Side-chain replacements in a nanobody against a bacterial response regulator

A phenylalanine, with its flat, nonpolar ring, sits in a loop of our target, a response regulator from a Dadabacteria bacterium, or possibly one domain of that protein. The surface we consider also includes a strand rich in aliphatic residues and helices bearing both acidic and basic side chains.

The target sequence is: MRTSRKTICVVADDVFFSSKIENTAKDLDIGVIKVKNREELPDKIEGKTIDLVIIDLASRKIDAEKVFTKLKNSKKHGKVFCIGYLPHVERELADKFKEKGVDLVIPRSKFSREMSAIIKENLKQQ

The starting nanobody is: QVQLVESGGGLVQAEGSLRLSCLVSGDVPNLNNVGWYRQAPGKQREFVARIIGTDNTRYADSVRGRFTISKDNSKKTLYLQMGSLQPEDTAVYYCRLLDWDDYWGQGTQVTVSS

Folding the sequences together gives this model.
Amino acid sequence: MRTSRKTICVVADDVFFSSKIENTAKDLDIGVIKVKNREELPDKIEGKTIDLVIIDLASRKIDAEKVFTKLKNSKKHGKVFCIGYLPHVERELADKFKEKGVDLVIPRSKFSREMSAIIKENLKQQ
Amino acid sequence: QVQLVESGGGLVQAEGSLRLSCLVSGDVPNLNNVGWYRQAPGKQREFVARIIGTDNTRYADSVRGRFTISKDNSKKTLYLQMGSLQPEDTAVYYCRLLDWDDYWGQGTQVTVSS
């Protein structure tokens, strides 16, 4: 009998780092939905259970603030735990997103170093 | 600045209970991602329990059903209620505030005798 597979939503356009997230999730038997902009977010997550959201807060192509705001206003997904990552030199931007309500805002280097543990420890449990 | 201080450890017999506390001092507006870790002699530090956001809790399989994590934001205090303790639970227990600036406590020893 198969148990329900956990699913994470990754909002990122950087292929190298997002591929590391996808590979780590694959090794953990976690499904990944990749979102590259605010406009495709509703279509890709509609009707799905999302157990964790991961956002590149310093993306040059994705307006992370607008994506996060849209996610938080969703009735179904507004309470899903959200991890934001960005370069550690961007402390002021990190503080801004913490004030907006991103649940965990961490340096990209820390997330890269501890990725498997951070994903597992912050996944929603049944 | 920000400091985490554990207390409540000690020696307890198997099947006994202990309650650990972690006082967070310094300029911290809330306890959004806090947890307990432990390290037994000769082993790597391992995850025990975490509170995520307001009340979303997460436990390692080895302690699930026996341990309960809680917090009191007004007192800036994180708790771990440990029940049905076994010798395998013997370790130094650490509290952690996982954020941009990762903070760890100094640890409190829990020893479970048979």
């Amino acid at each position: 009998m198969r148990t329900s597979r956990k699913t994470i939503c990754v909002v990122a356009d950087d292929v190298f780092f997002s591929s590391k997230i996808e590979n780590t999730a694959k090794d953990l038997d976690i499904g990944v939905i990749k979102v590259k902009n605010r406009e495709e977010l509703p279509d890709k997550i509609e009707g799905k259970t999302i157990d964790l959201v991961i956002i590149d807060l310093a993306s040059r192509k994705i307006d992370a603030e607008k994506v996060f705001t849209k996610l938080k206003n969703s009735k179904k997904h507004g309470k899903v735990f959200c991890i934001g990552y960005l370069p550690h030199v961007e402390r002021e931007l990190a503080d801004k997103f913490k004030e907006k309500g991103v649940d965990l805002v961490i340096p990209r280097s820390k997330f890269s170093r501890e990725m498997s543990a951070i994903i597992k420890e912050n996944l929603k449990q049944q | 600045q920000v400091q985490l201080v554990e207390s409540g450890g000690g020696l307890v017999q198997a099947e006994g209970s202990l309650r650990l506390s972690c006082l967070v001092s310094g300029d911290v507006p809330n306890l959004n991602n806090v947890g307990w870790y432990r390290q037994a002699p000769g082993k790597q530090r391992e995850f025990v329990a975490r509170i995520i956001g307001t009340d979303n809790t997460r436990y390692a399989d080895s302690v699930r059903g026996r341990f309960t994590i809680s917090k009191d934001n007004s007192k800036k205090t994180l708790y771990l209620q440990m029940g049905s303790l076994q010798p395998e639970d013997t370790a130094v227990y650490y509290c952690r505030l996982l954020d941009w600036d990762d903070y760890w406590g100094q640890g409190t020893q829990v020893t479970v005798s048979s």

Residues are numbered sequentially along each chain, without an antibody numbering scheme. All structures and binding effects here are computed, and only experiments could confirm them. Each variant is built from the incumbent, the best design so far, and compared with it. The starting nanobody has no reliably modelled position on the target.

The first variant carries R58A, in the nanobody's CDR2. Its predicted binding is equivalent to the incumbent's, so we keep the arginine. A long, positive side chain becomes a methyl group, but neither design settles into a dependable pose, leaving no contacts to compare.

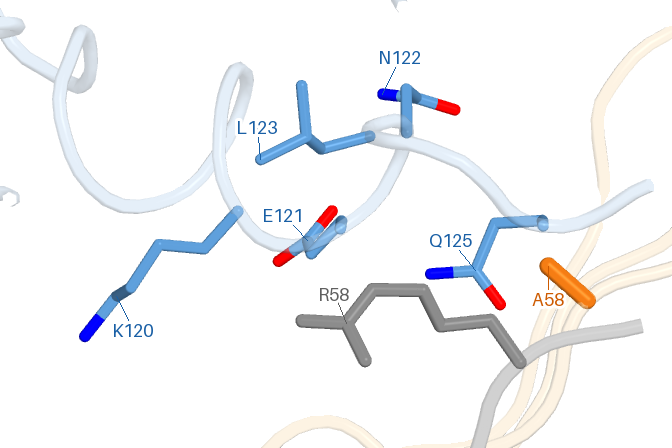
R58A is shown near target K120, E121, N122, L123 and Q125, with the old side chain gray, the new one orange and target residues blue, as in all the close-ups. Dashes in these pictures mark polar contacts in a single prediction; the text counts only contacts that most of the models share.

Our calculations indicate that Y59P+R96F disfavors complex formation, and the pair is dropped. Proline restricts the CDR2 backbone, while phenylalanine removes a positive charge from CDR3. Either could be costly, but with the pose uncertain before and after, we cannot say which.

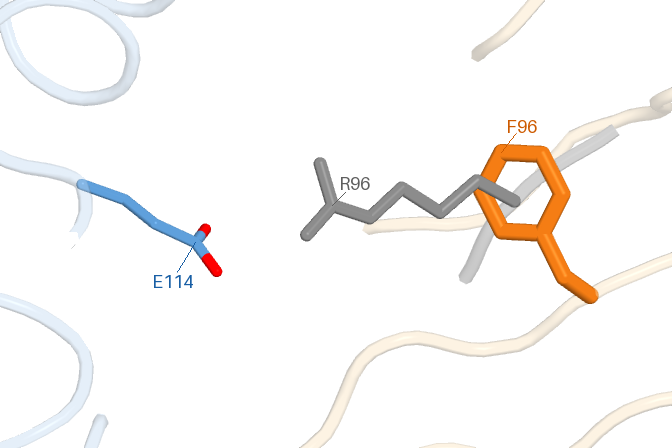
R96F is shown with target E114.

Let's talk about N33Y, in CDR1. It is predicted to help binding greatly, and it becomes the incumbent. The nanobody now has a well-defined pose, in which Y33 rests against target L104 and N122 and hydrogen bonds to E121 and N122. Tyrosine probably suits this mixed patch because its ring covers nonpolar surface while its hydroxyl reaches polar partners, a combination the shorter asparagine cannot offer.

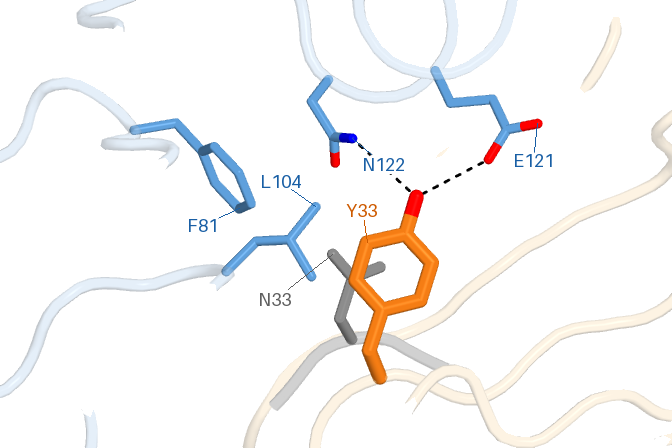
N33Y is shown with target F81, L104, E121 and N122.

The N30D variant also alters CDR1. Its binding is predicted to be about the same, and it is set aside. Neither asparagine nor aspartate keeps a consistent contact with the target, so the added negative charge appears to have little to act on.

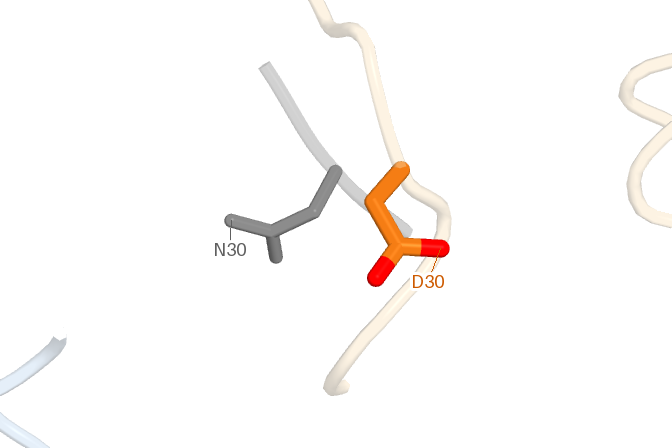
N30D is shown, with no target residue close enough to draw.

The calculations indicate that R58I+D102N strongly disfavors the complex, so the incumbent stays. There, nanobody R58 hydrogen bonds to the backbone of target E121 and L123 and lies against E121 and Q125. In CDR3, D102 forms a salt bridge with target K110, although it is also near the like-charged E114. Isoleucine cannot make those hydrogen bonds, asparagine cannot make the salt bridge, and the variant loses its defined pose. Either replacement, or both, could be responsible.

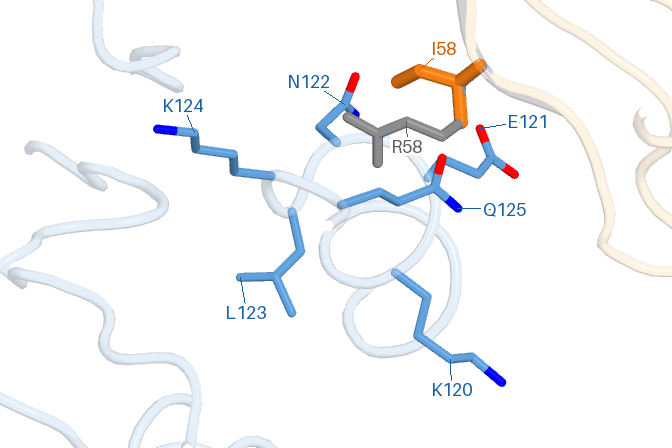
R58I is shown near target residues K120 through Q125, with the variant laid onto the earlier design's pose.

Consider D101S, in CDR3. It leaves predicted binding essentially unchanged and is not adopted. Nanobody D101 forms a salt bridge with target R91, whereas serine finds no lasting partner. A salt bridge can be worth little when water solvates the separated charges well, which may be the case here.

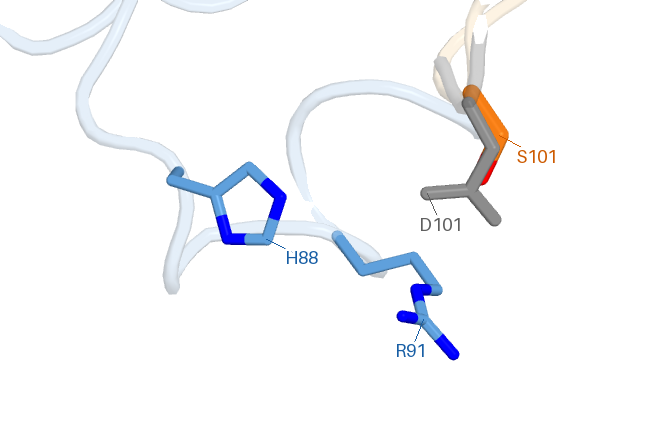
D101S is shown with target H88 and R91.

The D99G variant changes CDR3 as well. Its predicted binding is better, and it takes over as the incumbent. Nanobody D99 had a salt bridge with target K98; glycine gives that up and only brushes the stretch from L104 to P107. Meanwhile the neighboring nanobody W100 gains contact with target E90. A plausible reading is that removing the side chain lets the loop settle more comfortably along this largely nonpolar stretch, outweighing the lost charge pair.

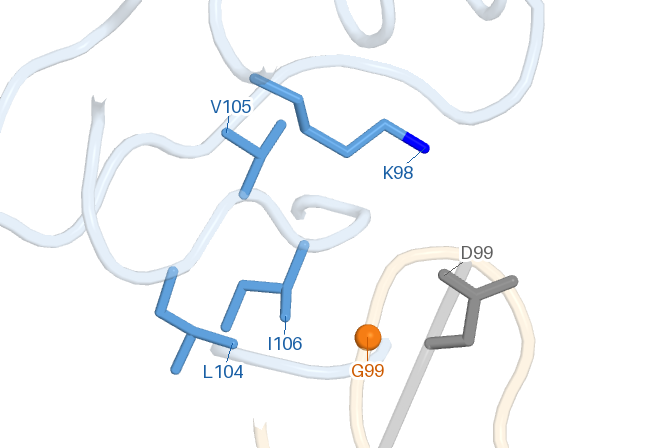
D99G is shown with target K98, L104, V105 and I106.

By our calculations, R50G+R96W is strongly unfavorable to complex formation, and we discard it. In the incumbent, R50 of CDR2 hydrogen bonds to target N122 and the backbone of E121. R96 of CDR3 pairs with target E114, despite the nearby positive K110. The variant removes both arginines and can no longer be placed reliably. Their polar contacts may help orient the nanobody, but this pair does not separate their contributions.

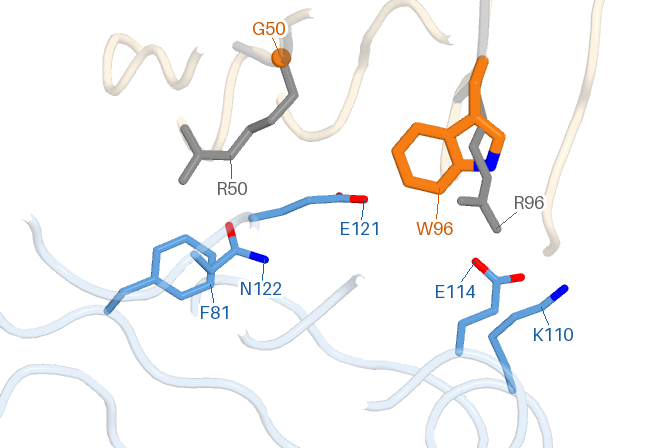
R96W and R50G are shown with target F81, K110, E114, E121 and N122, with the variant laid onto the earlier design's pose.

Let's talk about R58E. It is predicted to hurt binding severely and is rejected. The incumbent's R58 hydrogen bonds to the backbone of target K120, E121 and L123 and leans on E121, N122 and Q125. With glutamate, no clear pose remains. This single replacement puts a negative charge where backbone carbonyls and the acidic E121 would face it, so repulsion is a likely cause.

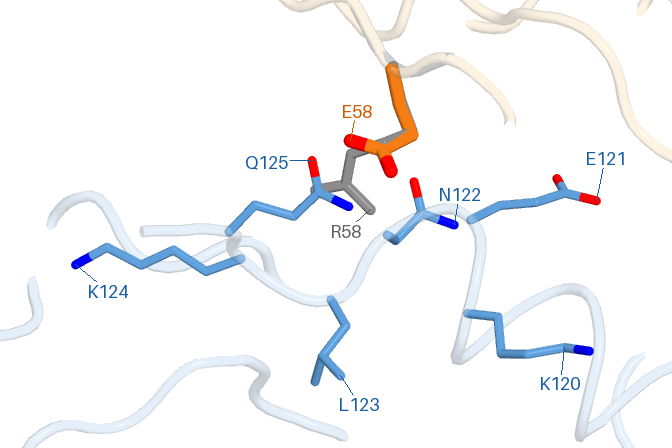
R58E is shown near target residues K120 through Q125, with the variant laid onto the earlier design's pose.

The L98I+G99R variant alters adjacent CDR3 residues. Its binding is predicted to be far worse, and neither replacement is kept. Nanobody L98 normally sits against target L104, with G99 grazing L104 through P107, but the variant has no settled pose. Isoleucine branches closer to the backbone than leucine, and arginine adds bulk and charge where there was no side chain. Either might disturb the fit along the strand.

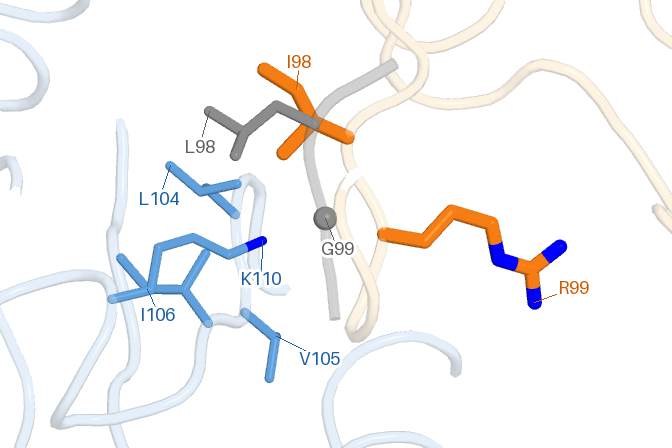
G99R and L98I are shown with target L104, V105, I106 and K110.

The calculations indicate that N30D+W100L favors complex formation, and both replacements enter the incumbent. Nanobody position 30 still has no stable contact. W100 had spread over target L86, P87, H88, E90, R91, A94 and V105 through P107, with a backbone hydrogen bond to V105. Leucine keeps a more compact footprint on H88, R91, A94 and P107, and nanobody L98 gains contact with target I106.

Since N30D alone was neutral in an earlier background, W100L is the likelier contributor, though it is not tested alone. The smaller side chain may let CDR3 seat better, a reminder that touching more residues need not mean fitting them well.

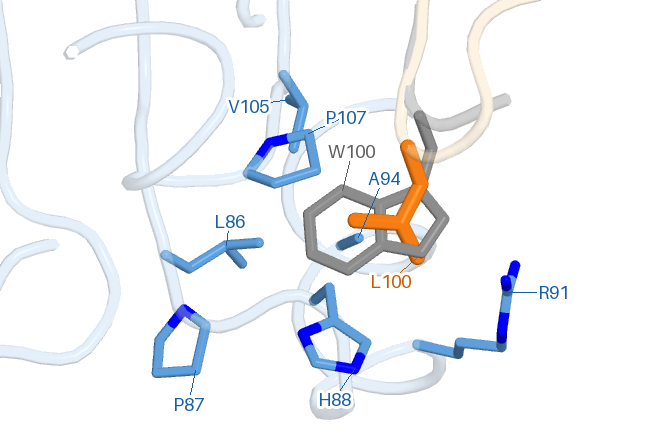
W100L is shown with target L86, P87, H88, R91, A94, V105 and P107.

Now take P29K+R58A. The pair makes no appreciable difference to predicted binding, so the incumbent stands. In CDR1, P29 had no regular partner, and lysine just reaches target D95. Alanine at nanobody position 58 loses the arginine's backbone hydrogen bonds and its contact with Q125, retaining only a light touch on target E121. Unless the lysine is compensating, those interactions are dispensable. That would suggest the trouble with R58E comes more from introducing an acid than from losing the arginine.

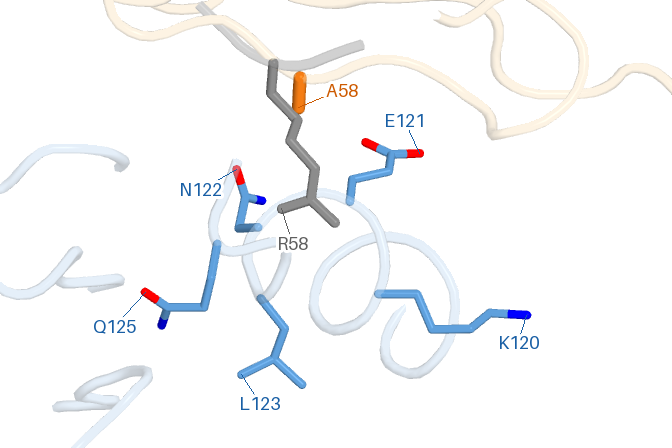
R58A is shown with target K120, E121, N122, L123 and Q125.

The R50I+L100K variant combines changes in CDR2 and CDR3. Its predicted binding is worse, and we pass it over. The nanobody adopts a different pose: position 50 trades its hydrogen bond to target N122 for contact with F16, and position 100 leaves H88, R91, A94 and P107 for R113. A polar contact has been made nonpolar and a nonpolar one charged, and either change could undermine the original arrangement.

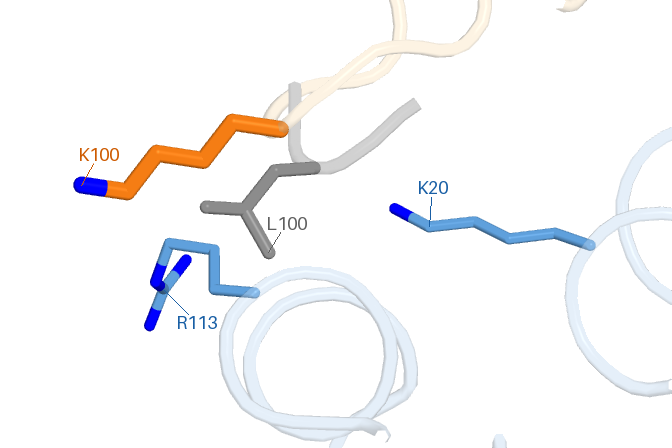
L100K is shown with target K20 and R113, with the old binder laid onto the new pose.

Our calculations indicate that T54D is neutral toward complex formation, and threonine stays. This CDR2 position does not engage the target steadily with either side chain, which probably explains the indifference to charge.

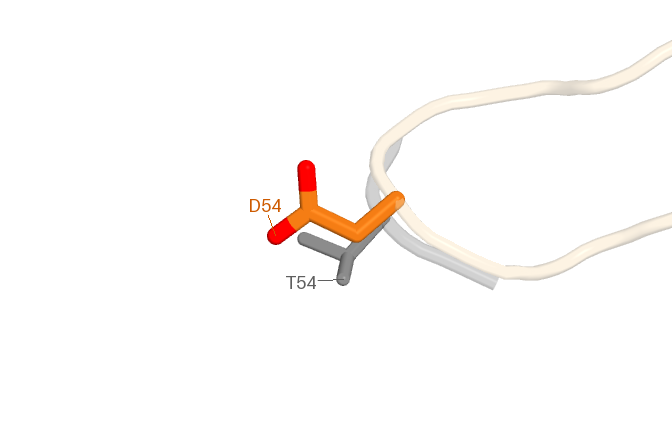
T54D is shown, with no target residue close enough to draw.

Let's talk about R50N+G99D. It is predicted to weaken binding sharply and is discarded. The incumbent's R50 hydrogen bonds to target N122, and G99 skims V105, I106 and P107; the variant has no trustworthy pose. Asparagine can form hydrogen bonds but may be too short to substitute for arginine. Aspartate at 99 reverses an earlier gain, although previous designs held a pose with it, so it may not explain the whole loss.

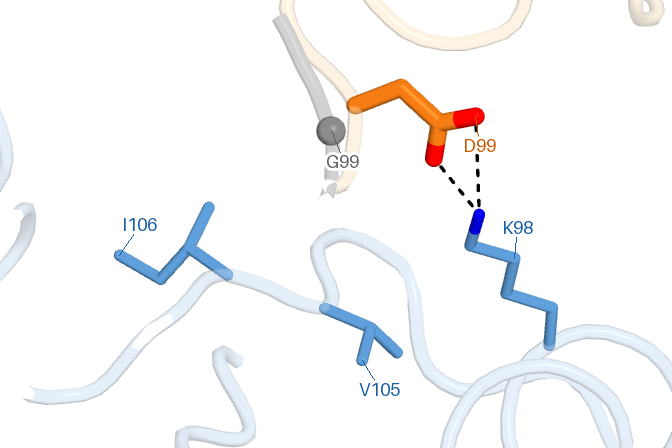
G99D is shown with target K98, V105 and I106.

The Y33W+R58E variant changes CDR1 and CDR2. Its binding is computed to be much worse, and the incumbent is retained. With the pose unresolved, neither the contacts of nanobody Y33 with target L104, E121 and N122 nor the backbone hydrogen bonds of R58 can be traced. Tryptophan is larger than tyrosine and lacks its hydroxyl, but R58E was already very damaging alone, so we learn little about tryptophan itself.

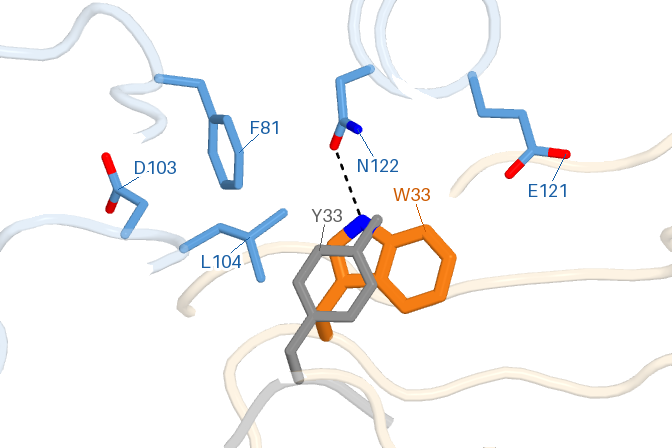
Y33W is shown with target F81, D103, L104, E121 and N122.

The calculations indicate that L100E+D102N heavily disfavors the complex, and it is not carried forward. Glutamate puts a charge where nanobody L100 nestled among target H88, R91, A94 and P107, while asparagine removes the charge that paired with K110. The defined pose disappears. Both variants containing D102N fare badly, which hints that the salt bridge matters, but each carries another suspect replacement.

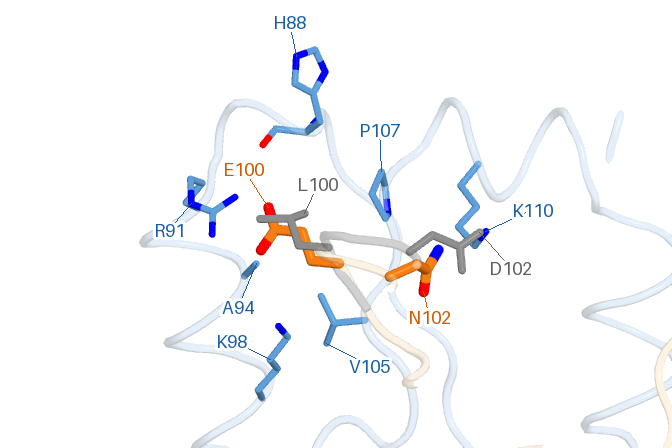
L100E and D102N are shown with target H88, R91, A94, K98, V105, P107 and K110.

Consider Y33F+G99D. It is expected to hurt binding greatly, and we reject it. Phenylalanine keeps the ring that lay against target L104 and N122 but lacks the hydroxyl for hydrogen bonding to E121 and N122. Aspartate again replaces the glycine beside target V105 through P107, and no convincing pose is found. The result is consistent with a role for the hydroxyl, though G99D prevents a clean conclusion.

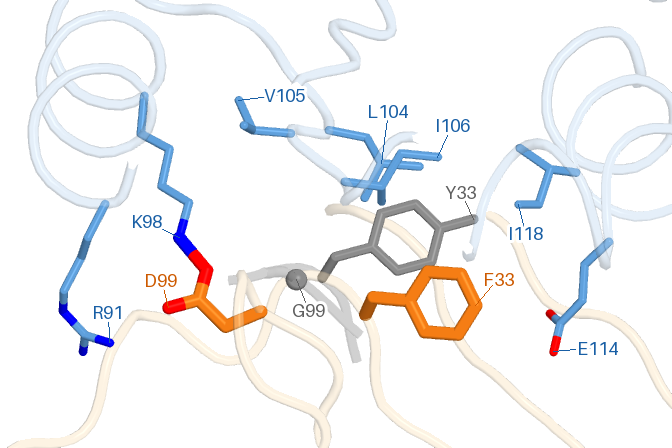
Y33F and G99D are shown with target R91, K98, L104, V105, I106, E114 and I118.

The P29K+I52A variant makes replacements in CDR1 and CDR2. Its predicted binding is far better, and it becomes the incumbent. Nanobody K29 makes only glancing contact with target D95. At position 52, alanine touches target F81 just as isoleucine did, but now nanobody Y33, R50 and N56 close around that ring too, while Y33 gives up its hydrogen bond to target E121.

Trimming the isoleucine seems to make room for F81 among several side chains. That points to I52A, especially as P29K brought no evident gain when paired with R58A, but neither replacement is tested alone.

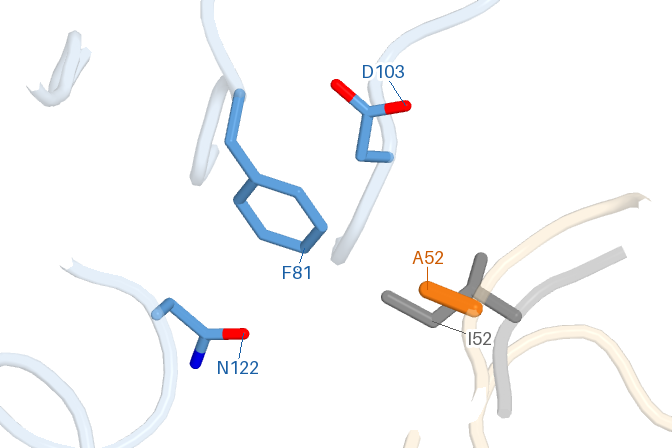
I52A is shown with target F81, D103 and N122.

This incumbent is the best design overall. It carries P29K, N30D, N33Y, I52A, D99G and W100L, has a confidently modelled interface, and is predicted to bind far better than the starting nanobody.

Its sequence is: QVQLVESGGGLVQAEGSLRLSCLVSGDVKDLNYVGWYRQAPGKQREFVARIAGTDNTRYADSVRGRFTISKDNSKKTLYLQMGSLQPEDTAVYYCRLLGLDDYWGQGTQVTVSS

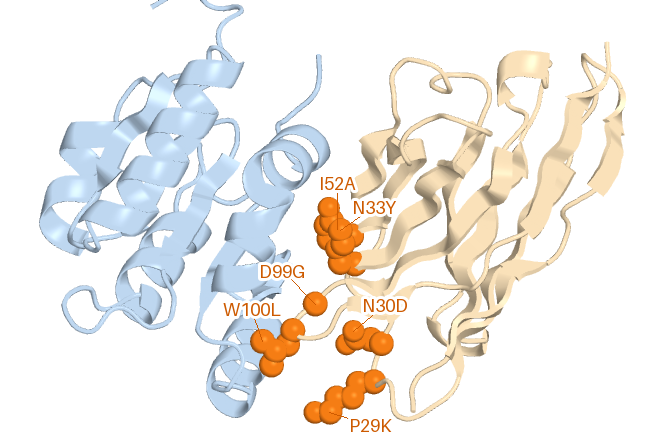
The whole final complex is shown with the target pale blue, the binder pale orange and the side chains that differ from the start as orange spheres.

What does this target want from a binder? Around its F81, L104 and N122, the predictions favor tyrosine at nanobody position 33, combining a ring with a hydrogen-bonding group. They also appear to favor a small residue at 52, leaving space for Y33, R50 and N56 to surround F81, with the long R50 also reaching N122. Along the target stretch from L104 to P107, the favored CDR3 has leucine at 98, glycine at 99 and leucine at 100, whose backbone hydrogen bonds to target V105 in the final model.

Polar contacts complete the modelled interface. Nanobody R96 and D102 pair with target E114 and K110 and seem worth keeping, although neither was replaced alone. Nanobody N32 bonds to the backbone of target D103, framework Y37 and F47 meet E121, and R58, Y59 and R64 engage the target's C-terminal tail. The salt bridge from nanobody D101 to target R91 appears optional, as perhaps do the contacts of R58, and positions 30 and 54 tolerate an acid.

The predictions argue most directly against glutamate at nanobody position 58, beside target E121, and for glycine over aspartate at 99. On the weaker evidence of paired replacements, they also discourage charge at 100, arginine at 99 and the loss of R50. Overall, they favor side chains sized to let their neighbors fit, even at the price of a salt bridge or hydrogen bond.